# Reshaping a minibinder for the DNA-binding protein HU

How does a small protein cover a surface where oily phenylalanine, leucine and valine side chains lie among charged lysines and glutamates? This site on HU, a bacterial DNA-binding protein, poses that problem for a binder with 74 residues and three helices.

Target sequence: MNKTELVNAMLEKMPEGTTKKTAEAALNAFVDTVTETLASKEEIALTGFGSFKVSERKARTGRNPQTGETMQIAASTVPGFKAGKKLKDAVNGK

Starting binder: SSKAQQLAKSREDLMYEIVGKAHEIIESGKPPSPRARALRNPETRRYFLLFFNAMMKVVDEAIEDGKRARAAQQ

Computed backbone of the complex, before any changes:
């Protein structure tokens, strides 16, 4: 599903009189808000849908299990989305 | 229905794509945009909620379709 198809599908669920331009602005606002929130290392919970958060992993020395060689593992910030039960049920038809 | 289930799946996939974009920004070392506080802007918050409420309608409809499909098989 591309962006245009997504906007059209979402428009069907929005209040009567909502324009395609407004529906696109709504999608953009959602994407930008969640993206910037995660990039700021903040959480956002969307009750009934799922939650977004980040985890920090510190730099450390690890070992390649295939070769046994030591290797450096850089520090990283790992964003994630955890789908809530309601969304999982909807996707699986339950 | 499978249409409602496909729409719900598309929403889940979009959430994981958003995570990927955030990861790229974090990895680039760029400072967070001032827009990270976008929900303090009332117009941005209104548009955000418009989209979120529409998503929840899709999720609710997919759940109700699944209940009807299971009931019809009895």
């Amino acid at each position: 599903m591309n962006k245009t198809e997504l906007v059209n599908a979402m428009l069907e669920k929005m209040p009567e009189g909502t324009t395609k331009k407004t529906a696109e602005a709504a999608l953009n606002a959602f994407v930008d808000t969640v993206t910037e929130t995660l990039a700021s290392k903040e959480e956002i919970a969307l009750t009934g849908f799922g939650s977004f958060k980040v985890s920090e992993r510190k730099a450390r020395t690890g070992r390649n299990p295939q070769t046994g060689e030591t290797m450096q593992i850089a520090a990283s910030t790992v964003p994630g989305f955890k789908a809530g039960k309601k969304l999982k049920d909807a996707v699986n038809g339950k | 229905s499978s249409k409602a289930q496909q729409l719900a799946k598309s929403r889940e996939d979009l959430m994981y794509e958003i995570v990927g974009k955030a990861h790229e920004i974090i990895e680039s070392g760029k400072p967070p945009s001032p827009r990270a506080r976008a929900l303090r802007n009332p117009e941005t918050r209104r548009y955000f909620l418009l989209f979120f409420n529409a998503m929840m309608k899709v999720v609710d409809e997919a759940i109700e379709d699944g209940k009807r499909a299971r009931a019809a098989q009895q």

All structures and binding outcomes here are computer predictions, not measurements. Each candidate makes two changes to the binder and is compared with the running best, so neither change can be judged alone.

## p.His23Thr and p.Tyr47Asn

What happens when two rings give way to small polar side chains?

The candidate ranks far worse than the starting binder. Originally, His23 in helix 1 rests on target Pro79, and Tyr47 in helix 3 covers target Thr22 and Ala25. Smaller residues may leave these spots bare, but no reliable complex emerges to confirm it.

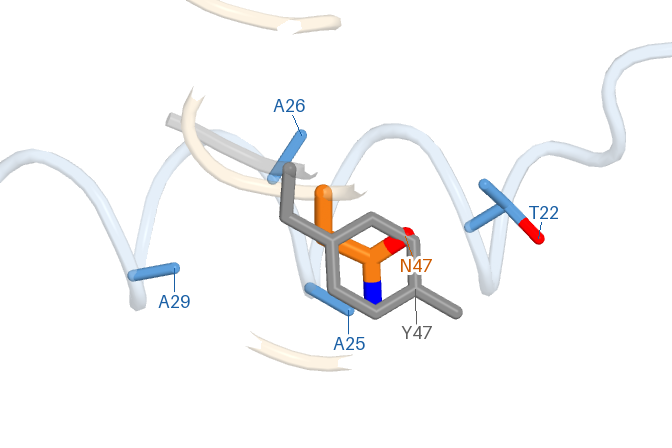
Binder change p.Tyr47Asn near target Thr22 and Ala25, with the old side chain gray, the new one orange and target residues blue. Throughout, dashed lines are the polar contacts of just the one model drawn; a bond that most other predictions lack is treated as absent in the text.

## p.Arg11Tyr and p.Arg37Lys

How does the binder fare with two arginines replaced?

It ranks far higher and becomes the running best. Tyr11 in helix 1 meets target Leu6, Met10 and Phe49, as arginine did, and an uncharged ring plausibly suits that nonpolar patch better. Position 37 in helix 2 makes no lasting contact either way. Binder Lys3 also gains a salt bridge to target Glu12.

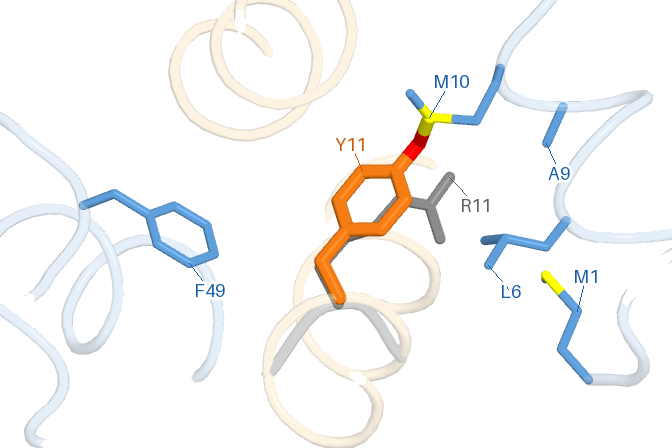
Binder change p.Arg11Tyr among target Leu6, Met10 and Phe49.

## p.Met15Trp and p.Ile18Tyr

What do two large aromatics in helix 1 do?

The predicted effect is strongly negative. Binder Met15 nestles among target Phe30, Phe49, Phe52 and Phe81, while Ile18 lies against target Phe30, Val31, Val34 and Thr35. The rings may crowd these spaces, though the candidate cannot be placed with confidence.

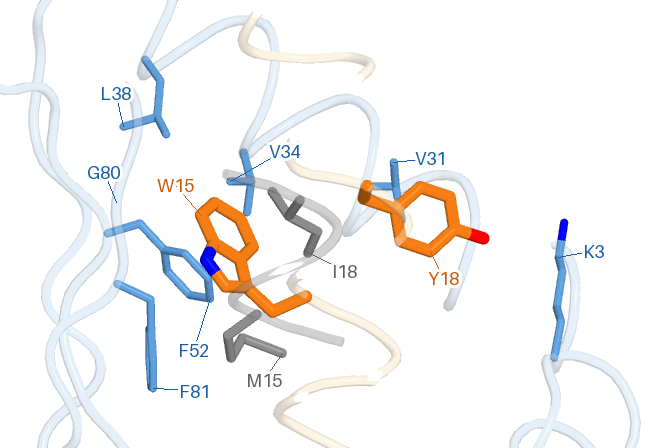
Binder changes p.Met15Trp and p.Ile18Tyr with target Val31, Val34, Phe52 and Phe81.

## p.Ala8Arg and p.Arg35Gln

What if helix 1 gains an arginine and helix 2 loses one?

This candidate scores far below the running best. Where Ala8 only grazes the target, Arg8 hydrogen-bonds to the backbone of target Ala90 and Val91. However, binder Gln5 and Lys9 lose hold of that valine, suggesting that the long side chain displaces its neighbours. Position 35 brushes target Glu36 in both versions.

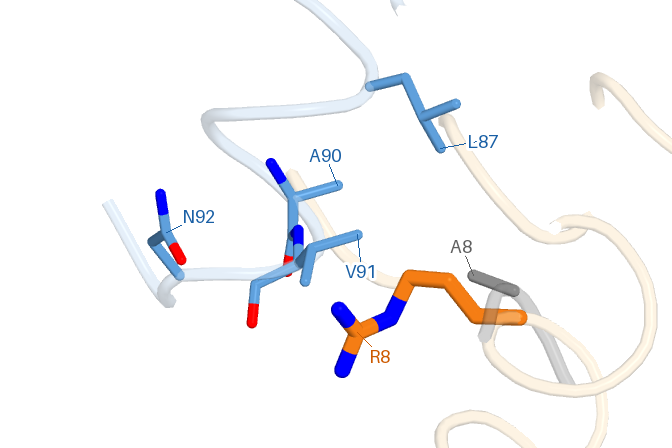
Binder change p.Ala8Arg beside target Leu87, Ala90 and Val91.

## p.Tyr16His and p.Gly66Ala

How does a smaller ring combine with an added methyl group?

The pair is predicted to boost binding and joins the running best. Ala66 in helix 3 settles against target Gly93 and Lys94, where glycine hardly makes contact, and alanine also tends to stabilize helices. That may outweigh the lighter touch of His16 on target Phe81. Binder Arg35 gains a salt bridge to target Asp32.

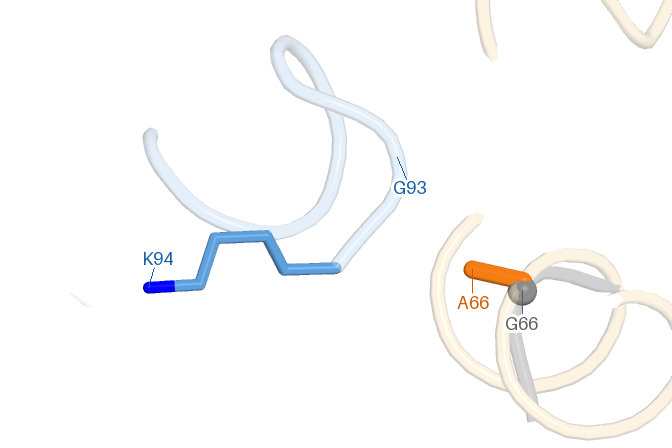
Binder change p.Gly66Ala next to target Gly93 and Lys94.

## p.Ala8Glu and p.Val59Ala

What follows from adding an acid and trimming a valine?

The candidate ranks far lower, with no dependable bound structure. Binder Ala8 touches target Ala90, and Val59 in helix 3 sits among target Phe49, Lys86, Leu87 and Ala90. The changes could put charge against a nonpolar surface while opening a cavity.

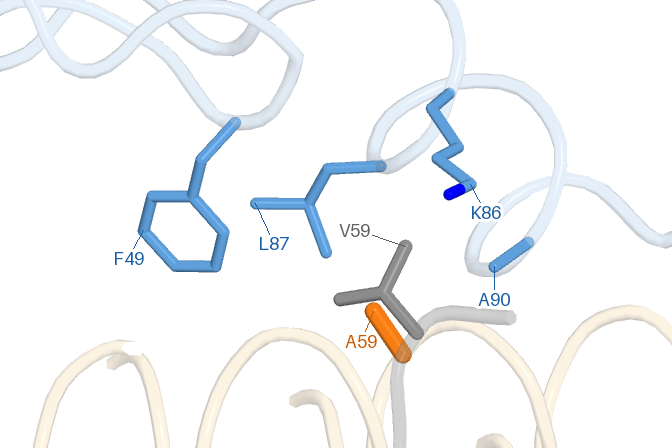
Binder change p.Val59Ala among target Phe49, Lys86, Leu87 and Ala90.

## p.Leu7Asn and p.Ile18Val

Does making helix 1 less oily matter?

The predicted effect is negative. Binder Leu7 lies on target Met1 and Ala9, whereas Asn7 just skims the alanine. Val18, a carbon smaller than isoleucine, keeps target Val31, Val34 and Thr35 but misses Phe30. Looser packing at either position could be responsible.

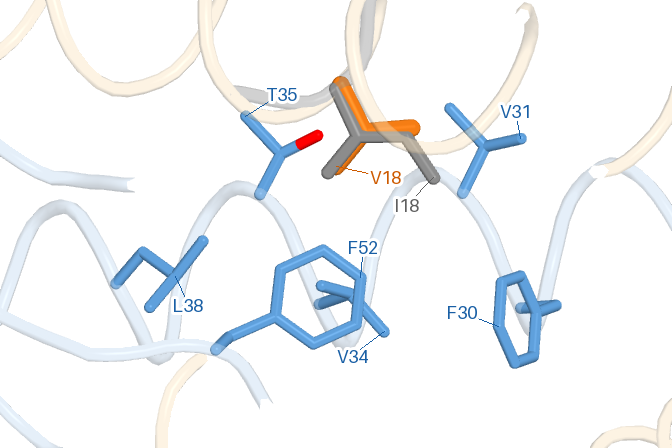
Binder change p.Ile18Val facing target Phe30, Val31, Val34 and Thr35.

## p.Glu12Ile and p.Lys57Gly

What comes of removing two charges?

The ranking is essentially unchanged, and the running best stays. Binder Ile12 keeps glutamate's contact with target Leu87 but loses Val91, and Gly57 gives up a hydrogen bond to the backbone of target Lys13. These contacts may matter little, or binder Leu7 may compensate by reaching target Met10.

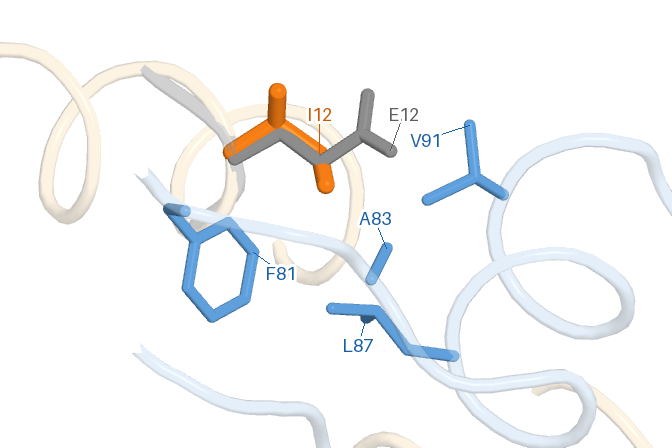
Binder change p.Glu12Ile near target Leu87 and Val91.

## p.Lys3Glu and p.Glu27His

What if the charges at both ends of helix 1 are altered?

The candidate scores about level with the running best and is not kept. Glu3 loses lysine's salt bridge to target Glu12, while His27 makes fuller contact with target Thr77 than glutamate does. The bridge from binder Arg35 to target Asp32 also disappears, hinting that these charge pairs contribute little.

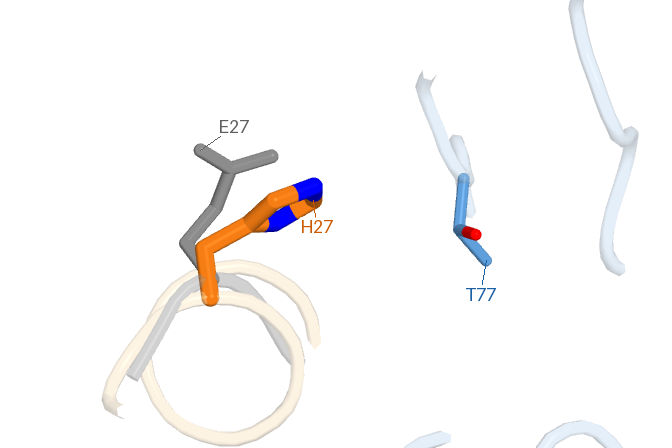
Binder change p.Glu27His beside target Thr77.

## p.Leu7Asp and p.Ala22Glu

How does helix 1 respond to two new acids?

They are predicted to diminish binding sharply. In the running best, Leu7 touches target Met1 and Ala9, and Ala22 touches target Leu38. The new arrangement is uncertain, but stripping water from carboxylates to set them against such nonpolar partners is probably costly.

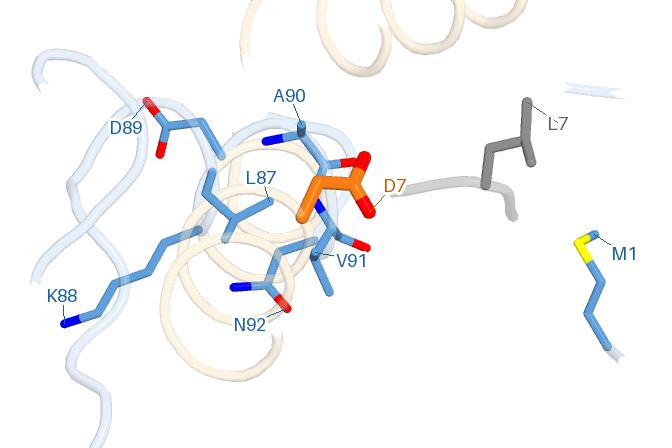
Binder change p.Leu7Asp, overlaid on the earlier design's pose, with target Met1, Ala90 and Val91.

## p.Ile18Phe and p.Glu27Val

What about a phenylalanine and a valine in helix 1?

This candidate ranks worse. Phe18 retains isoleucine's contacts with target Phe30 and Val31 but loses Val34 and Thr35, so a flat ring seems to fit less well than a branched chain. Val27 loses glutamate's faint contact with target Thr77.

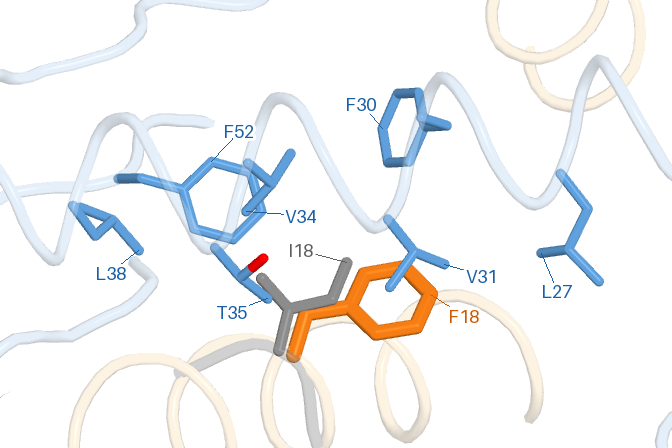
Binder change p.Ile18Phe with target Phe30, Val31, Val34 and Thr35.

## p.Pro32Tyr and p.Leu50Ile

Does a tyrosine in the loop, paired with isoleucine in helix 3, shift the prediction?

The predicted effect is roughly neutral, and neither change is carried forward. Binder position 32 trades target Ser40 for Glu36 and Ala39, while binder Ser33 loses its backbone hydrogen bond to that glutamate. Ile50 keeps target Met14 and Ala26 but drops Pro15. Gains and losses may cancel.

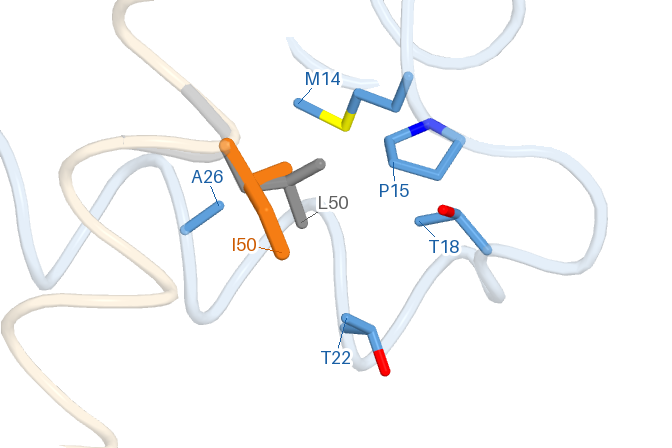
Binder change p.Leu50Ile near target Met14, Pro15 and Ala26.

## p.Met15Gln and p.Ala22Gly

Where do a glutamine and a glycine in helix 1 leave the binder?

It scores far below the running best, and its placement is unresolved. Glutamine resembles methionine in length but would bring a polar amide into the target's phenylalanine cluster. Glycine removes the methyl that touches target Leu38 and may loosen the helix.

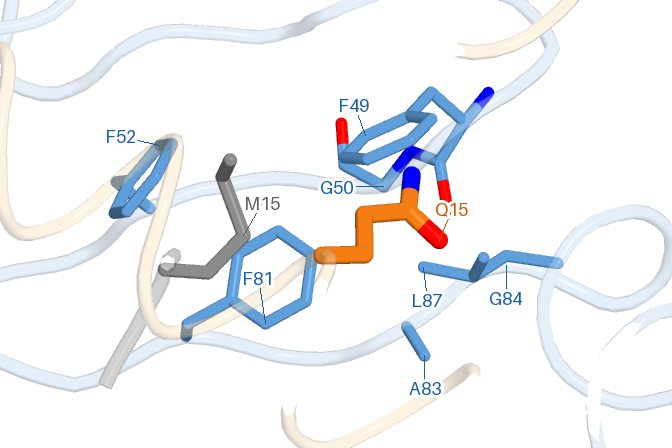
Binder change p.Met15Gln, overlaid on the earlier design's pose, with target Phe49, Phe52 and Phe81.

## p.Ala8Asp and p.Asp60Glu

What results from adding one acid and lengthening another?

The candidate ranks far worse and yields no trustworthy complex. Asp8 would put charge where alanine meets target Ala90. In helix 3, Asp60 forms a salt bridge with target Lys86, and glutamate preserves the charge but might upset the geometry.

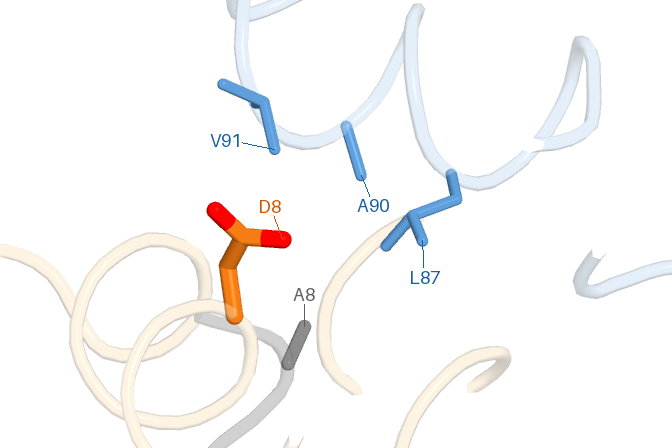
Binder change p.Ala8Asp beside target Leu87, Ala90 and Val91.

## p.Ile18Tyr and p.Tyr47Leu

What if a tyrosine appears in helix 1 and another leaves helix 3?

The predicted effect is large and negative. Like phenylalanine, Tyr18 holds target Phe30 and Val31 but loses Val34 and Thr35, and its hydroxyl may be awkward to bury. Leu47 contacts target Ala25 and Ala26, giving up tyrosine's reach to Thr22.

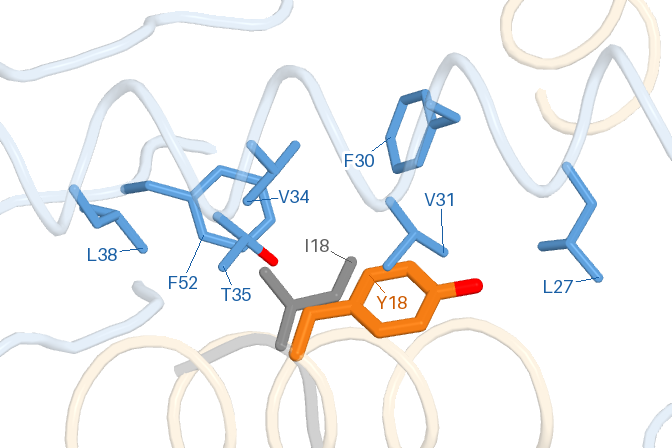
Binder change p.Ile18Tyr facing target Phe30, Val31, Val34 and Thr35.

## p.Tyr47Val and p.Phe48Val

How do valines compare with neighbouring aromatics in helix 3?

They rank lower. Val47 touches target Ala26 instead of Thr22 and Ala25. Val48 keeps target Phe30 and adds Ala29, but loses Thr33, Val34 and Leu46. Valine probably lacks the reach of the rings, and it is generally less suited to helices.

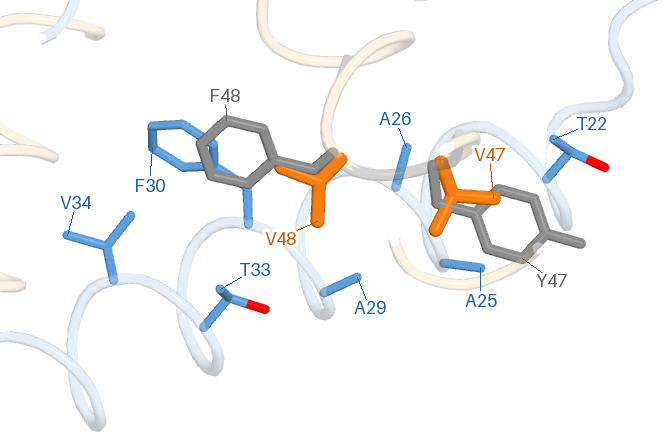
Binder changes p.Tyr47Val and p.Phe48Val along target Thr22, Ala26, Ala29, Phe30 and Thr33.

## The resulting binder

The overall best carries p.Arg11Tyr, p.Tyr16His, p.Arg37Lys and p.Gly66Ala. It ranks far better than the start, with a confidently predicted interface.

Final sequence: SSKAQQLAKSYEDLMHEIVGKAHEIIESGKPPSPRAKALRNPETRRYFLLFFNAMMKVVDEAIEDAKRARAAQQ

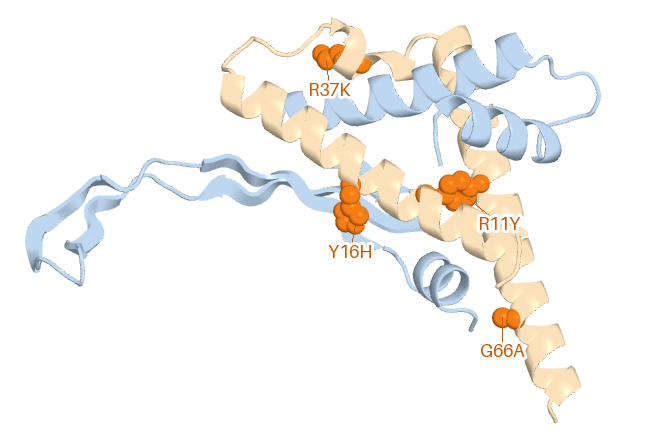
The whole final complex, with the target pale blue, the binder pale orange and side chains that differ from the start as orange spheres.

## What does HU want from a binder?

The predictions favor closely fitted nonpolar side chains over target Phe30, Phe49, Phe52 and Phe81, though the paired changes make each position's preference an inference. In binder helix 1, that means flexible Met15 and branched Ile18, supported by Val19 and an uncharged ring at position 11. In helix 3, it means aromatic Tyr47 and Phe48 with nonpolar Val59. Binder Phe51, Phe52 and Met55 also line this core but remain untested.

Alanine appears to suit binder positions 8, 22 and 66, and Asp60 is worth keeping opposite target Lys86. Binder positions 3, 12, 27, 32, 50 and 57 look more tolerant.

The predictions disfavor charge at binder position 8, polar replacements at 7 or 15, tryptophan at 15, rings or valine at 18, glutamate or glycine at 22, and smaller residues at 23, 47, 48 or 59. Overall, they favor matching the shape of the oily surface over simply adding bulk.